Case study: a three-helix minibinder on a C-type lectin domain-containing protein from Lates calcarifer

The most distinctive feature of this site is a phenylalanine on a loop of the target, a broad aromatic ring that the binder surrounds with side chains from two of its helices. The target is a C-type lectin domain-containing protein from the fish Lates calcarifer, and the binder is a minibinder of 75 residues. Structures and outcomes alike were computed by a model that predicts structure; none has been tested at the bench.

Target sequence: MKAYQLCFHSSLSSADRFFTCPSGWTRYKNSCYLYVRSGRSWASAATYCSSLGASLASVRDVFDYSFLQDLTRASGSSVAWLGGFYFHGWRWVDQNSFGYTYWSSQNAVSVYQCLHLNTQAGWSNNNCNNAWTFICMRRTDTC

Starting binder sequence: NNGVDVAKLTAEDLAEMLEERMAKIQEENGVPLSPTVPHVAVIELLQELPGLSEKQADALHEAMEKALEEVRAAQ

Modelled complex:
Amino acid sequence: MKAYQLCFHSSLSSADRFFTCPSGWTRYKNSCYLYVRSGRSWASAATYCSSLGASLASVRDVFDYSFLQDLTRASGSSVAWLGGFYFHGWRWVDQNSFGYTYWSSQNAVSVYQCLHLNTQAGWSNNNCNNAWTFICMRRTDTC
Amino acid sequence: NNGVDVAKLTAEDLAEMLEERMAKIQEENGVPLSPTVPHVAVIELLQELPGLSEKQADALHEAMEKALEEVRAAQ
């Protein structure tokens, strides 16, 4: 169970496969994603996601990144903040390992510390104060 | 900058600044303590304190990691 037997009673394992996300959120793997059309700085976006019980999205593999690109493109944007930032190395704000990378460009981290996706390329870093749309991710209650 | 001499900030000063910024983030945004809070606090401080030395950045990093550990212990 890891923890999923603890979260639910006797029939919960099968029910976990049929979870639904709240209205406006998109299901992908074991998580719900929300594209937020309002432009915010990286810090403001991160706290906004936190107020929803979520975090700025992290990327673990090529499939995660492709999904986030599709979600952003379907919403009419070409960029979106993700949860990556540079401080003593690149990291994800949700503390997932920063192992998989897909950079299209890397700008000087002394100025450009925040990571955003590009819908037509790998991700890049930029000024954390840019007011951009962003993606929140919330793991489902599926243990 | 607001008259703060960044070059003179000690590790203790930076740890205190981080704690104060975390509290401000939680109060102003009504958000619970989570790994997001120390990370956002660091980003905001880096924007306000350009030109930190390597030793100062190391100290801020140690403070951030301590805060993250405290977050995990509270979970």
């Amino acid at each position: 169970m890891k923890a999923y037997q603890l979260c639910f009673h006797s029939s919960l394992s099968s029910a976990d496969r049929f979870f639904t996300c709240p209205s406006g959120w998109t299901r992908y793997k074991n998580s719900c994603y929300l594209y937020v059309r309002s432009g915010r700085s990286w810090a403001s976006a991160a706290t906004y996601c936190s107020s929803l019980g979520a975090s700025l999205a992290s990327v673990r593999d090529v499939f995660d990144y492709s999904f986030l690109q599709d979600l952003t493109r379907a919403s009419g944007s070409s960029v979106a903040w993700l949860g990556g930032f540079y401080f003593h190395g690149w990291r994800w704000v949700d503390q997932n390992s920063f192992g998989y990378t897909y950079w299209s460009s890397q700008n000087a981290v002394s100025v450009y510390q925040c990571l955003h996706l590009n819908t037509q390329a790998g991700w890049s870093n930029n000024n954390c104060n840019n007011a951009w749309t962003f993606i929140c991710m919330r793991r489902t209650d599926t243990c | 900058n607001n008259g703060v001499d960044v070059a003179k900030l000690t590790a203790e000063d930076l740890a205190e600044m981080l704690e104060e910024r975390m509290a401000k983030i939680q109060e102003e945004n009504g958000v619970p303590l989570s790994p997001t809070v120390p990370h956002v606090a660091v980003i905001e401080l880096l924007q306000e304190l350009p030109g930190l030395s390597e030793k100062q950045a190391d100290a801020l990093h140690e403070a951030m990691e301590k805060a993250l550990e405290e977050v995990r212990a509270a979970q």

That phenylalanine is F87 of the target. In the starting design, V42 and L46 on the binder's helix 2 and L60, H61 and M64 on its helix 3 all lay against it. Next to it, target residue H88 was hydrogen-bonded to binder D58, and target R91 formed a salt bridge with binder E65. Deeper in helix 2, binder I43 filled a space lined by target W42, F85 and C128, while H39 sat on F85 and V93, and Q47 hydrogen-bonded to N129. The far edge of the site is a helix of the target with small residues, A43, A46, T47, S50 and S51, met by binder N29, V31, T36, V40 and E44. The site is therefore greasy and aromatic at one end, and small and mildly polar at the other.

Each step below was made on the incumbent, the best design up to that point, and was compared with it.

Step 1. V40Q + E65Q changed one residue on each of two binder helices. V40 lay against A43 and T47 of the target, and E65 held the salt bridge with R91. For the binder carrying V40Q + E65Q, the association with the target was predicted to be strongly disfavored relative to the incumbent, which stayed in place. The binder settled in a different pose, with Q40 only grazing target R17 and Q65 hydrogen-bonded to target S66. A likely contributor is charge: glutamine is neutral and cannot keep a salt bridge with R91. The two changes were not separated.

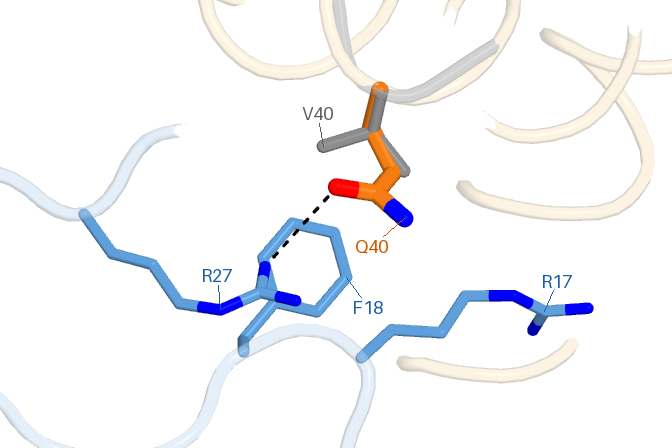
Close-up of V40Q, with the old binder laid onto the new pose, near target residues R17, F18 and R27; the old side chain is gray, the new one orange and the target's residues blue. In every panel, a dashed line is a polar contact in that particular model; only those that persist from model to model count as bonds in the text.

Step 2. N29A shortened a polar residue near the end of helix 1, where N29 rested on target T47. The predicted outcome of N29A for engagement of the target was essentially no change, and the incumbent was kept. A29 still met T47, though the neighboring V40 lost its own contact with that residue. The asparagine's polar group was probably contributing little here.

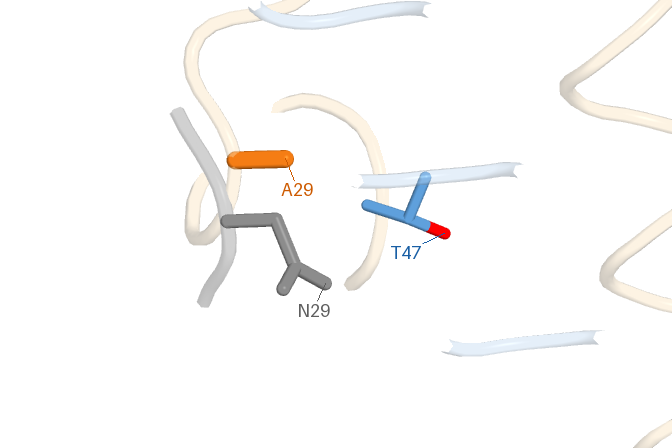
Close-up of N29A beside target residue T47.

Step 3. T36W + E65W placed two large aromatic residues on the binder. T36 sat among A46, S50 and V93 of the target, and E65 again held the salt bridge with R91. Per the model, T36W + E65W probably impaired recognition of the target, and by a large margin; the incumbent stood. Neither tryptophan could be placed with confidence. Size is the probable difficulty at position 36, since tryptophan is far bulkier than threonine, but the loss of the charge at 65 may have mattered as much.

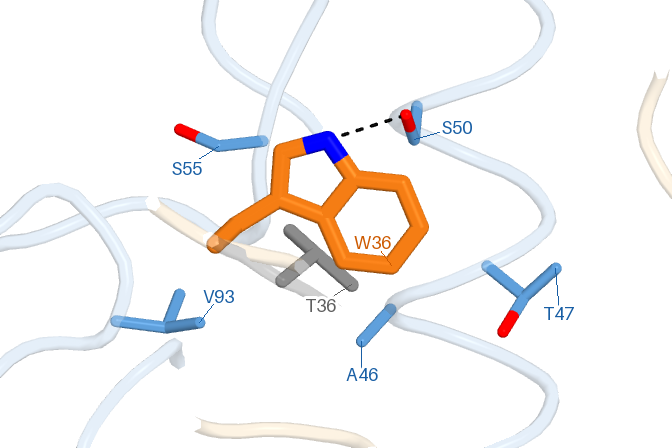
Close-up of T36W, with target residues A46, T47, S50, S55 and V93.

Step 4. Q47S + L68Y shortened a polar residue on helix 2 and enlarged a nonpolar one on helix 3. Q47 was hydrogen-bonded to target N129, while L68 made only slight contact with target Q95. For the binder carrying Q47S + L68Y, the association with the target was predicted to be heavily disfavored relative to the incumbent, which was retained. S47 scarcely reached N129, as might be expected of a shorter side chain. Y68 did settle against Q95, but P35 lost its contact there and T36 lost A46 and S50. Which change did the harm cannot be told.

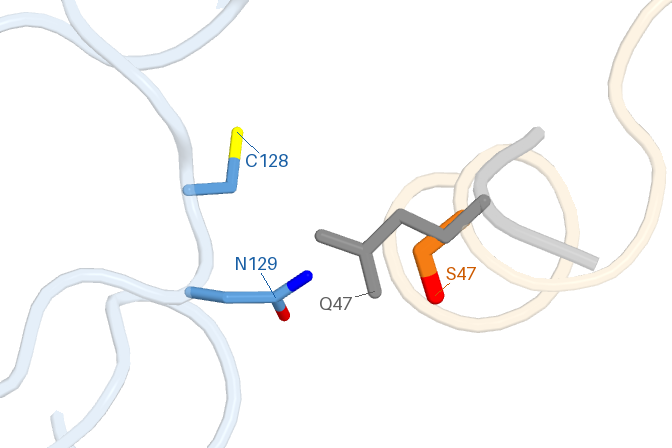
Close-up of Q47S, with target residues C128 and N129.

Step 5. P35E + E44K altered charge at two places on helix 2. P35 lay on target Q95, and E44 lay on target A43. The predicted outcome of P35E + E44K for engagement of the target was a large loss, so neither change was carried forward. Yet both new residues kept the old contacts, and H39 even gained a hydrogen bond to Q95. The contacts do not explain the result.

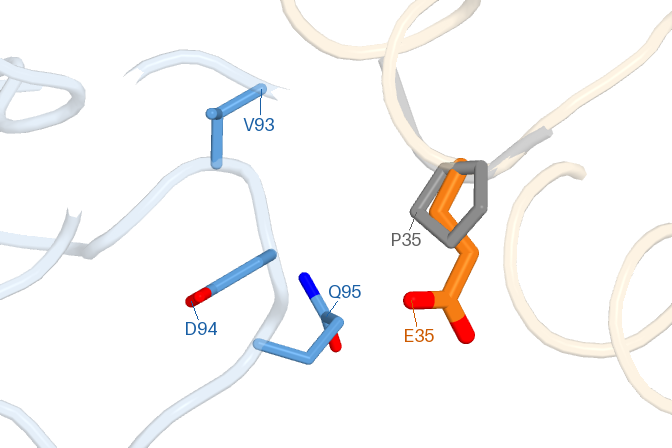
Close-up of P35E, with target residues V93, D94 and Q95.

Step 6. N29S + P32Y returned to the end of helix 1 and the loop after it. N29 rested on target T47, and P32 came only lightly near target S50. Per the model, N29S + P32Y probably impaired recognition of the target severely, and the incumbent remained. S29 did no more than brush T47 and S51, Y32 found no lasting partner on the target, and V40 lost T47. Since alanine at 29 had been tolerated, the bulky tyrosine may be the larger part of the problem, though this pair cannot prove it.

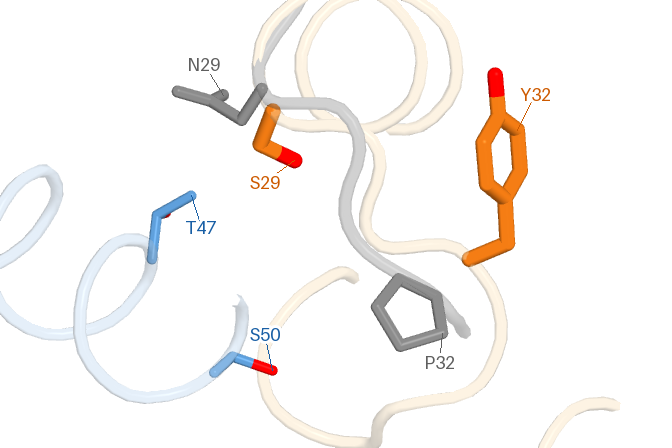
Close-up of N29S and P32Y, with target residues T47 and S50.

Step 7. L60A trimmed a leucine on helix 3 that lay against F87 of the target. For the binder carrying L60A, the association with the target was predicted to be strongly disfavored relative to the incumbent, which was left unchanged. The model no longer gave a dependable placement for the residue. As this was a single change, the loss belongs to it, and the likely reason is that alanine is too small to cover the aromatic ring as leucine did.

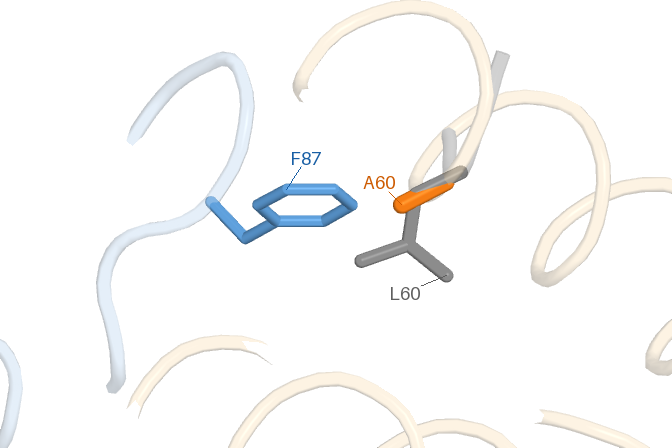
Close-up of L60A, with the variant laid onto the earlier design's pose, near target residue F87.

Step 8. H61Y exchanged one aromatic residue for another on helix 3, where H61 touched both F87 and H88 of the target. The predicted outcome of H61Y for engagement of the target was a loss, a clear one but not among the most severe, and H61 was kept. Y61 met the same two target residues, so the contacts give no reason for the decline.

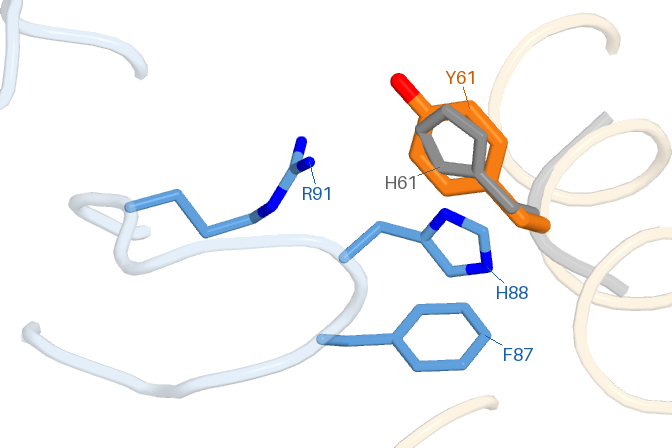
Close-up of H61Y, with target residues F87, H88 and R91.

Step 9. V31N + L46Y replaced two nonpolar residues at opposite ends of the site. V31, in the loop, sat on target S50 and S51; L46, on helix 2, sat on F87. Per the model, V31N + L46Y probably impaired recognition of the target by a wide margin, and the incumbent held its place. N31 kept no stable contact. Y46 stayed on F87 and added Q113, but I43 lost C128. A polar asparagine may be poorly suited to replace valine's nonpolar contact, although L46Y could equally be to blame.

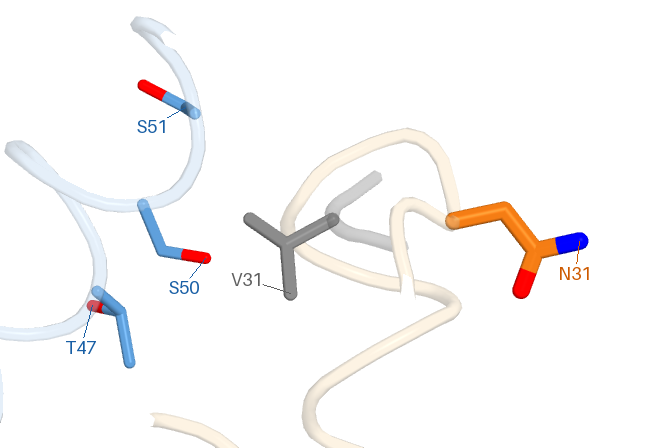
Close-up of V31N, with target residues T47, S50 and S51.

Step 10. N29V + A57H put a branched nonpolar residue at the end of helix 1 and a histidine on helix 3. N29 rested on T47 of the target, and A57 made only marginal contact with F87 and H88. For the binder carrying N29V + A57H, the association with the target was predicted to be favored over the incumbent, and both changes were carried forward. V29 lay on S50, and the backbone of H57 hydrogen-bonded to H88. Elsewhere E28 reached T47, H39 reached Q95 and Q47 reached C128, while V31 lost S50 and S51 and T36 lost A46. The new contacts near H88 and C128 may have outweighed those losses, but the pair does not show which change mattered.

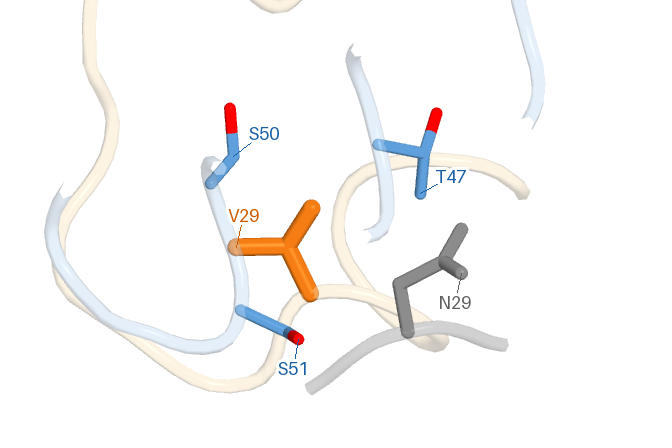
Close-up of N29V, with the old binder laid onto the new pose, near target residues T47, S50 and S51.

Step 11. P38I + E44Q was made on the new incumbent. P38, on helix 2, had no lasting contact with the target, and E44 lay against target A43. The predicted outcome of P38I + E44Q for engagement of the target was a loss, and neither change was kept. I38 still touched nothing on the target and Q44 still met A43. V29 moved from S50 to T47, V40 gained T47, E28 lost it, and R72 lost a hydrogen bond to Q95. These shifts point in both directions and do not settle the cause.

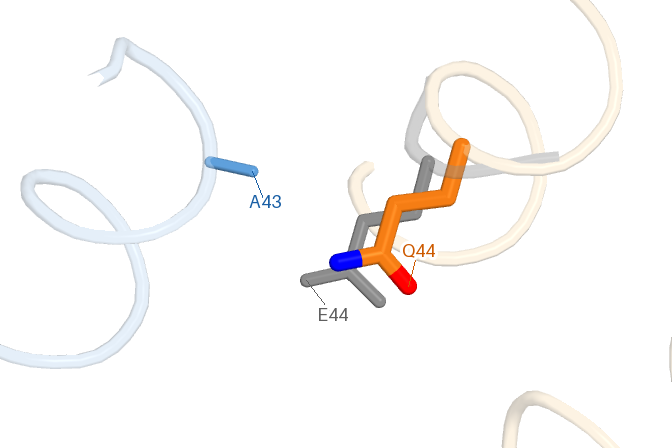
Close-up of E44Q beside target residue A43.

Step 12. H39F replaced a histidine on helix 2 that lay among F85, V93 and Q95 of the target and whose side chain also hydrogen-bonded to the backbone of V93. Per the model, H39F probably enhanced recognition of the target, and F39 became part of the incumbent. The phenylalanine met the same residues without the hydrogen bond. A plausible reading is that a fully nonpolar ring suits F85 and V93 better than histidine does, enough to repay the lost bond.

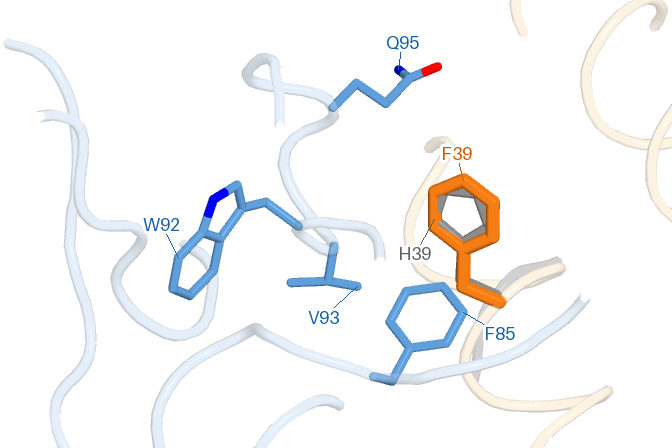
Close-up of H39F, with target residues F85, W92, V93 and Q95.

Step 13. M64W enlarged a residue on helix 3 that lay against F87 of the target. For the binder carrying M64W, the association with the target was predicted to be greatly disfavored relative to the incumbent, which kept its methionine. W64 stayed on F87 and also touched R91, so the loss did not come from missing contacts at this position. Tryptophan's greater bulk may have been hard to accommodate, but the contacts do not show it.

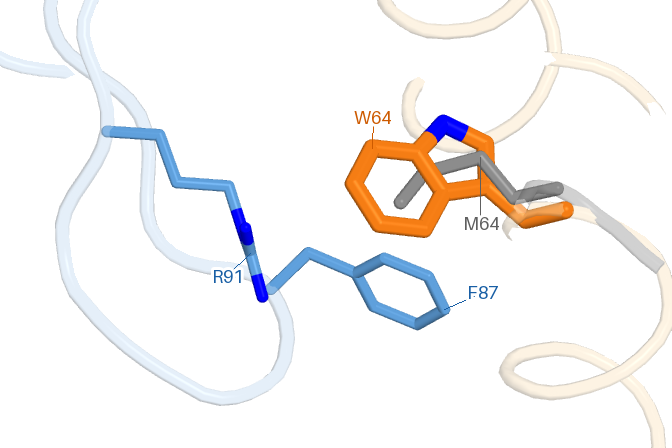
Close-up of M64W, with target residues F87 and R91.

Step 14. V42K + H57Y changed both helices that flank F87. V42 lay directly on that ring, and the backbone of H57 was hydrogen-bonded to target H88. The predicted outcome of V42K + H57Y for engagement of the target was a severe loss, and the incumbent was unchanged. Neither new side chain had a reliable position. A charged lysine is probably a poor substitute for valine against an aromatic ring, though the tyrosine may have contributed.

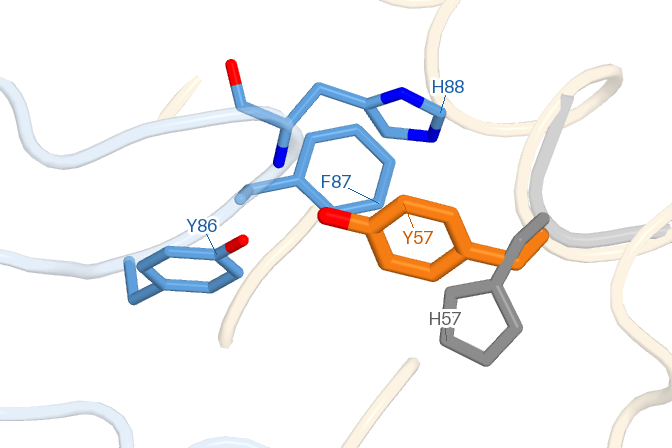
Close-up of H57Y, with the variant laid onto the earlier design's pose, near target residues Y86, F87 and H88.

Step 15. V31L + F39L put leucine at two positions. V31 came only slightly into contact with target S50, and F39 lay on F85, V93 and Q95. Per the model, V31L + F39L probably left recognition of the target about where it was, and the incumbent was not replaced. L31 rested on S51, L39 kept all the partners of F39, and V40 gained A46, while P35 lost Q95. Leucine is also nonpolar and sizable, which may be why position 39 seemed to bear the exchange.

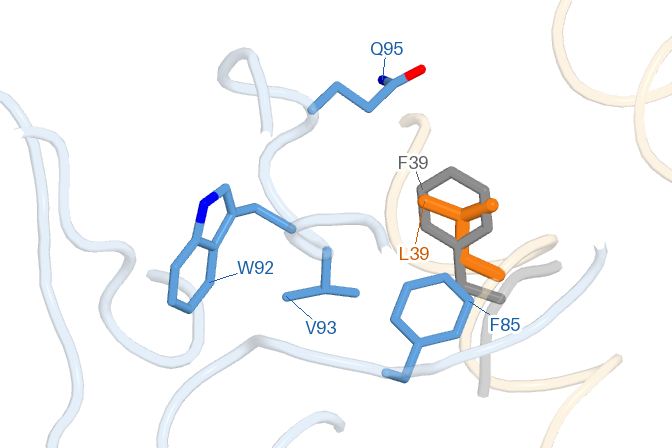
Close-up of F39L, with target residues F85, W92, V93 and Q95.

Step 16. V29S + I43T made two nonpolar residues smaller and more polar. V29 lay on target S50, and I43 sat among W42, F85 and C128. For the binder carrying V29S + I43T, the association with the target was predicted to be disfavored relative to the incumbent, and both original residues stayed. S29 just skimmed T47, and T43 kept W42 and F85 but lost C128. V31 gained T47, S50 and S51, while E28 lost T47, T36 lost V93 and E44 lost A43. Threonine probably fills the nonpolar space around I43 less well than isoleucine, but the serine shares the uncertainty.

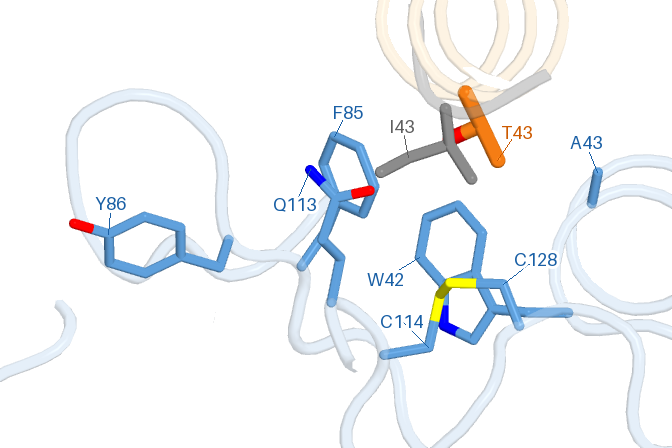
Close-up of I43T, with target residues W42, A43, F85, Y86, Q113, C114 and C128.

Step 17. P38V + V40A altered two nearby positions on helix 2. P38 had no lasting contact with the target, and V40 lay on target A43. The predicted outcome of P38V + V40A for engagement of the target was an improvement, and both changes joined the incumbent. V38 still made no lasting contact, and A40 stayed on A43. Around them, I25 and V29 came onto T47 and V31 onto S51, while E28 lost T47 and V29 lost S50. The smaller alanine may have let helix 1 and the loop sit better on the target's small residues, but the share owed to P38V is unknown.

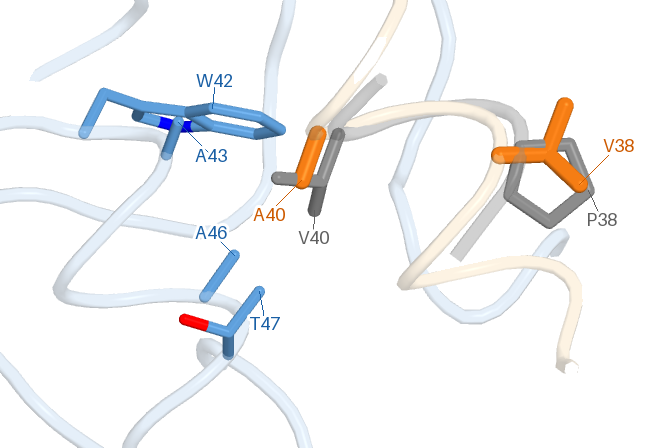
Close-up of V40A and P38V, with target residues W42, A43, A46 and T47.

Step 18. F39Y + H57K tested a hydroxyl-bearing ring on helix 2 and a lysine on helix 3. F39 lay on F85, V93 and Q95 of the target, and the backbone of H57 was hydrogen-bonded to H88. Per the model, F39Y + H57K probably left recognition of the target much as it was, and the incumbent was retained. Y39 kept the same partners. K57 merely skirted F87 and H88, but D58 formed a hydrogen bond to H88 and H61 one to R91, which may have made up for the bond lost at 57.

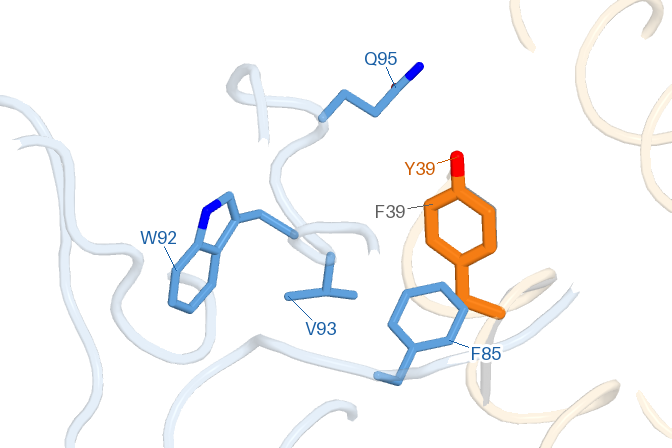
Close-up of F39Y, with target residues F85, W92, V93 and Q95.

Step 19. A40R + D58E placed a long, charged residue on helix 2 and lengthened an acidic one on helix 3. A40 lay on A43 of the target, and D58 had only faint contact with H88. For the binder carrying A40R + D58E, the association with the target was predicted to be disfavored relative to the incumbent, which was not altered. R40 touched A43 and T47 and hydrogen-bonded to T47, and T36 gained T47. Against this, I25 lost T47, T36 lost S50 and Q47 lost N129. A large charged side chain may disturb the close approach that alanine allows, though D58E was not tested apart.

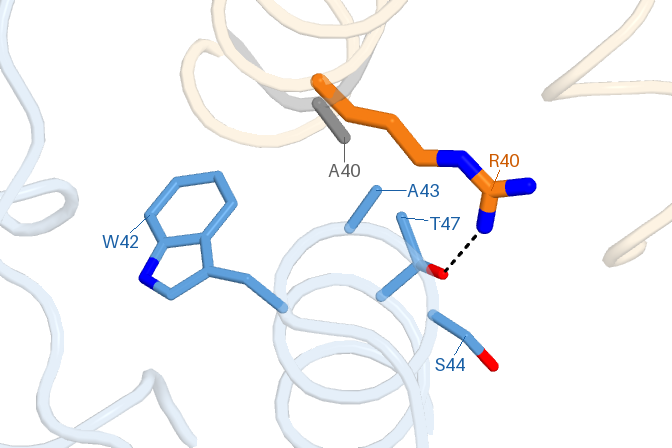
Close-up of A40R, with target residues W42, A43, S44 and T47.

The overall best was thus the design from step 17, which differs from the start by N29V, P38V, H39F, V40A and A57H. It was predicted to be far better than the starting design, with a confidently modelled interface.

Final binder sequence: NNGVDVAKLTAEDLAEMLEERMAKIQEEVGVPLSPTVVFAAVIELLQELPGLSEKQHDALHEAMEKALEEVRAAQ

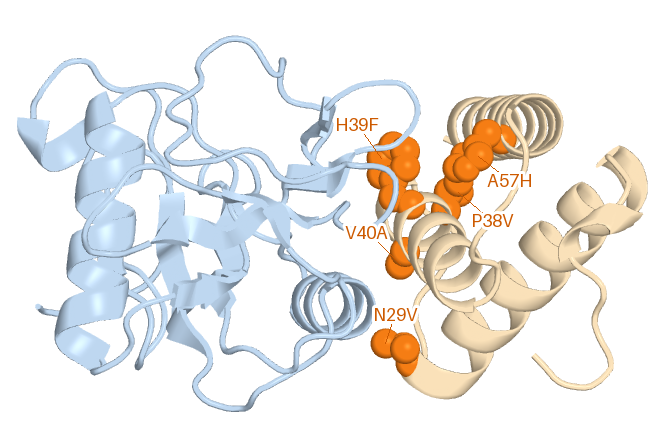
The whole final complex, with the target in pale blue, the binder in pale orange and the side chains that differ from the start as orange spheres.

What this target wants, as far as the predictions go, is first a well-fitted nonpolar cover for F87. The binder's V42, L46, L60 and M64 supply it, beside H61. The predictions favor leucine at 60 and methionine at 64, where alanine and tryptophan respectively brought large losses on their own. Histidine at 61 was preferred to tyrosine. Lysine at 42 and tyrosine at 46 each appeared in a poor pair, so the case against them is weaker.

Along helix 2, position 39 favors a sizable nonpolar residue against F85 and V93. Phenylalanine beat histidine in a clean test, and leucine and tyrosine held level in pairs. Isoleucine at 43 fits the space formed by W42, F85, C114 and C128, and glutamine at 47 can reach Q113, C128 and N129; shorter or more polar replacements at these positions came only in losing pairs. Position 40, against A43, seems to want something small and nonpolar. Alanine was in a winning pair, glutamine and arginine in losing ones.

At the small-residue end, valine at 29 was part of an improvement and alanine matched asparagine, whereas serine appeared only in losing pairs. Valine or leucine at 31 looks acceptable, and asparagine doubtful. Near H88, position 57 makes its bond through the backbone; histidine came in with an improvement and lysine was tolerated alongside F39Y, while tyrosine fell in a losing pair.

The predictions advise caution with bulk at 36 and 64, with new charge at 35, 40 and 42, and with replacing E44 or E65, although only the tryptophan at 64 was tested alone. They also warn that keeping, or even adding, contacts does not guarantee a better predicted design: H61Y and M64W kept theirs and still lost ground.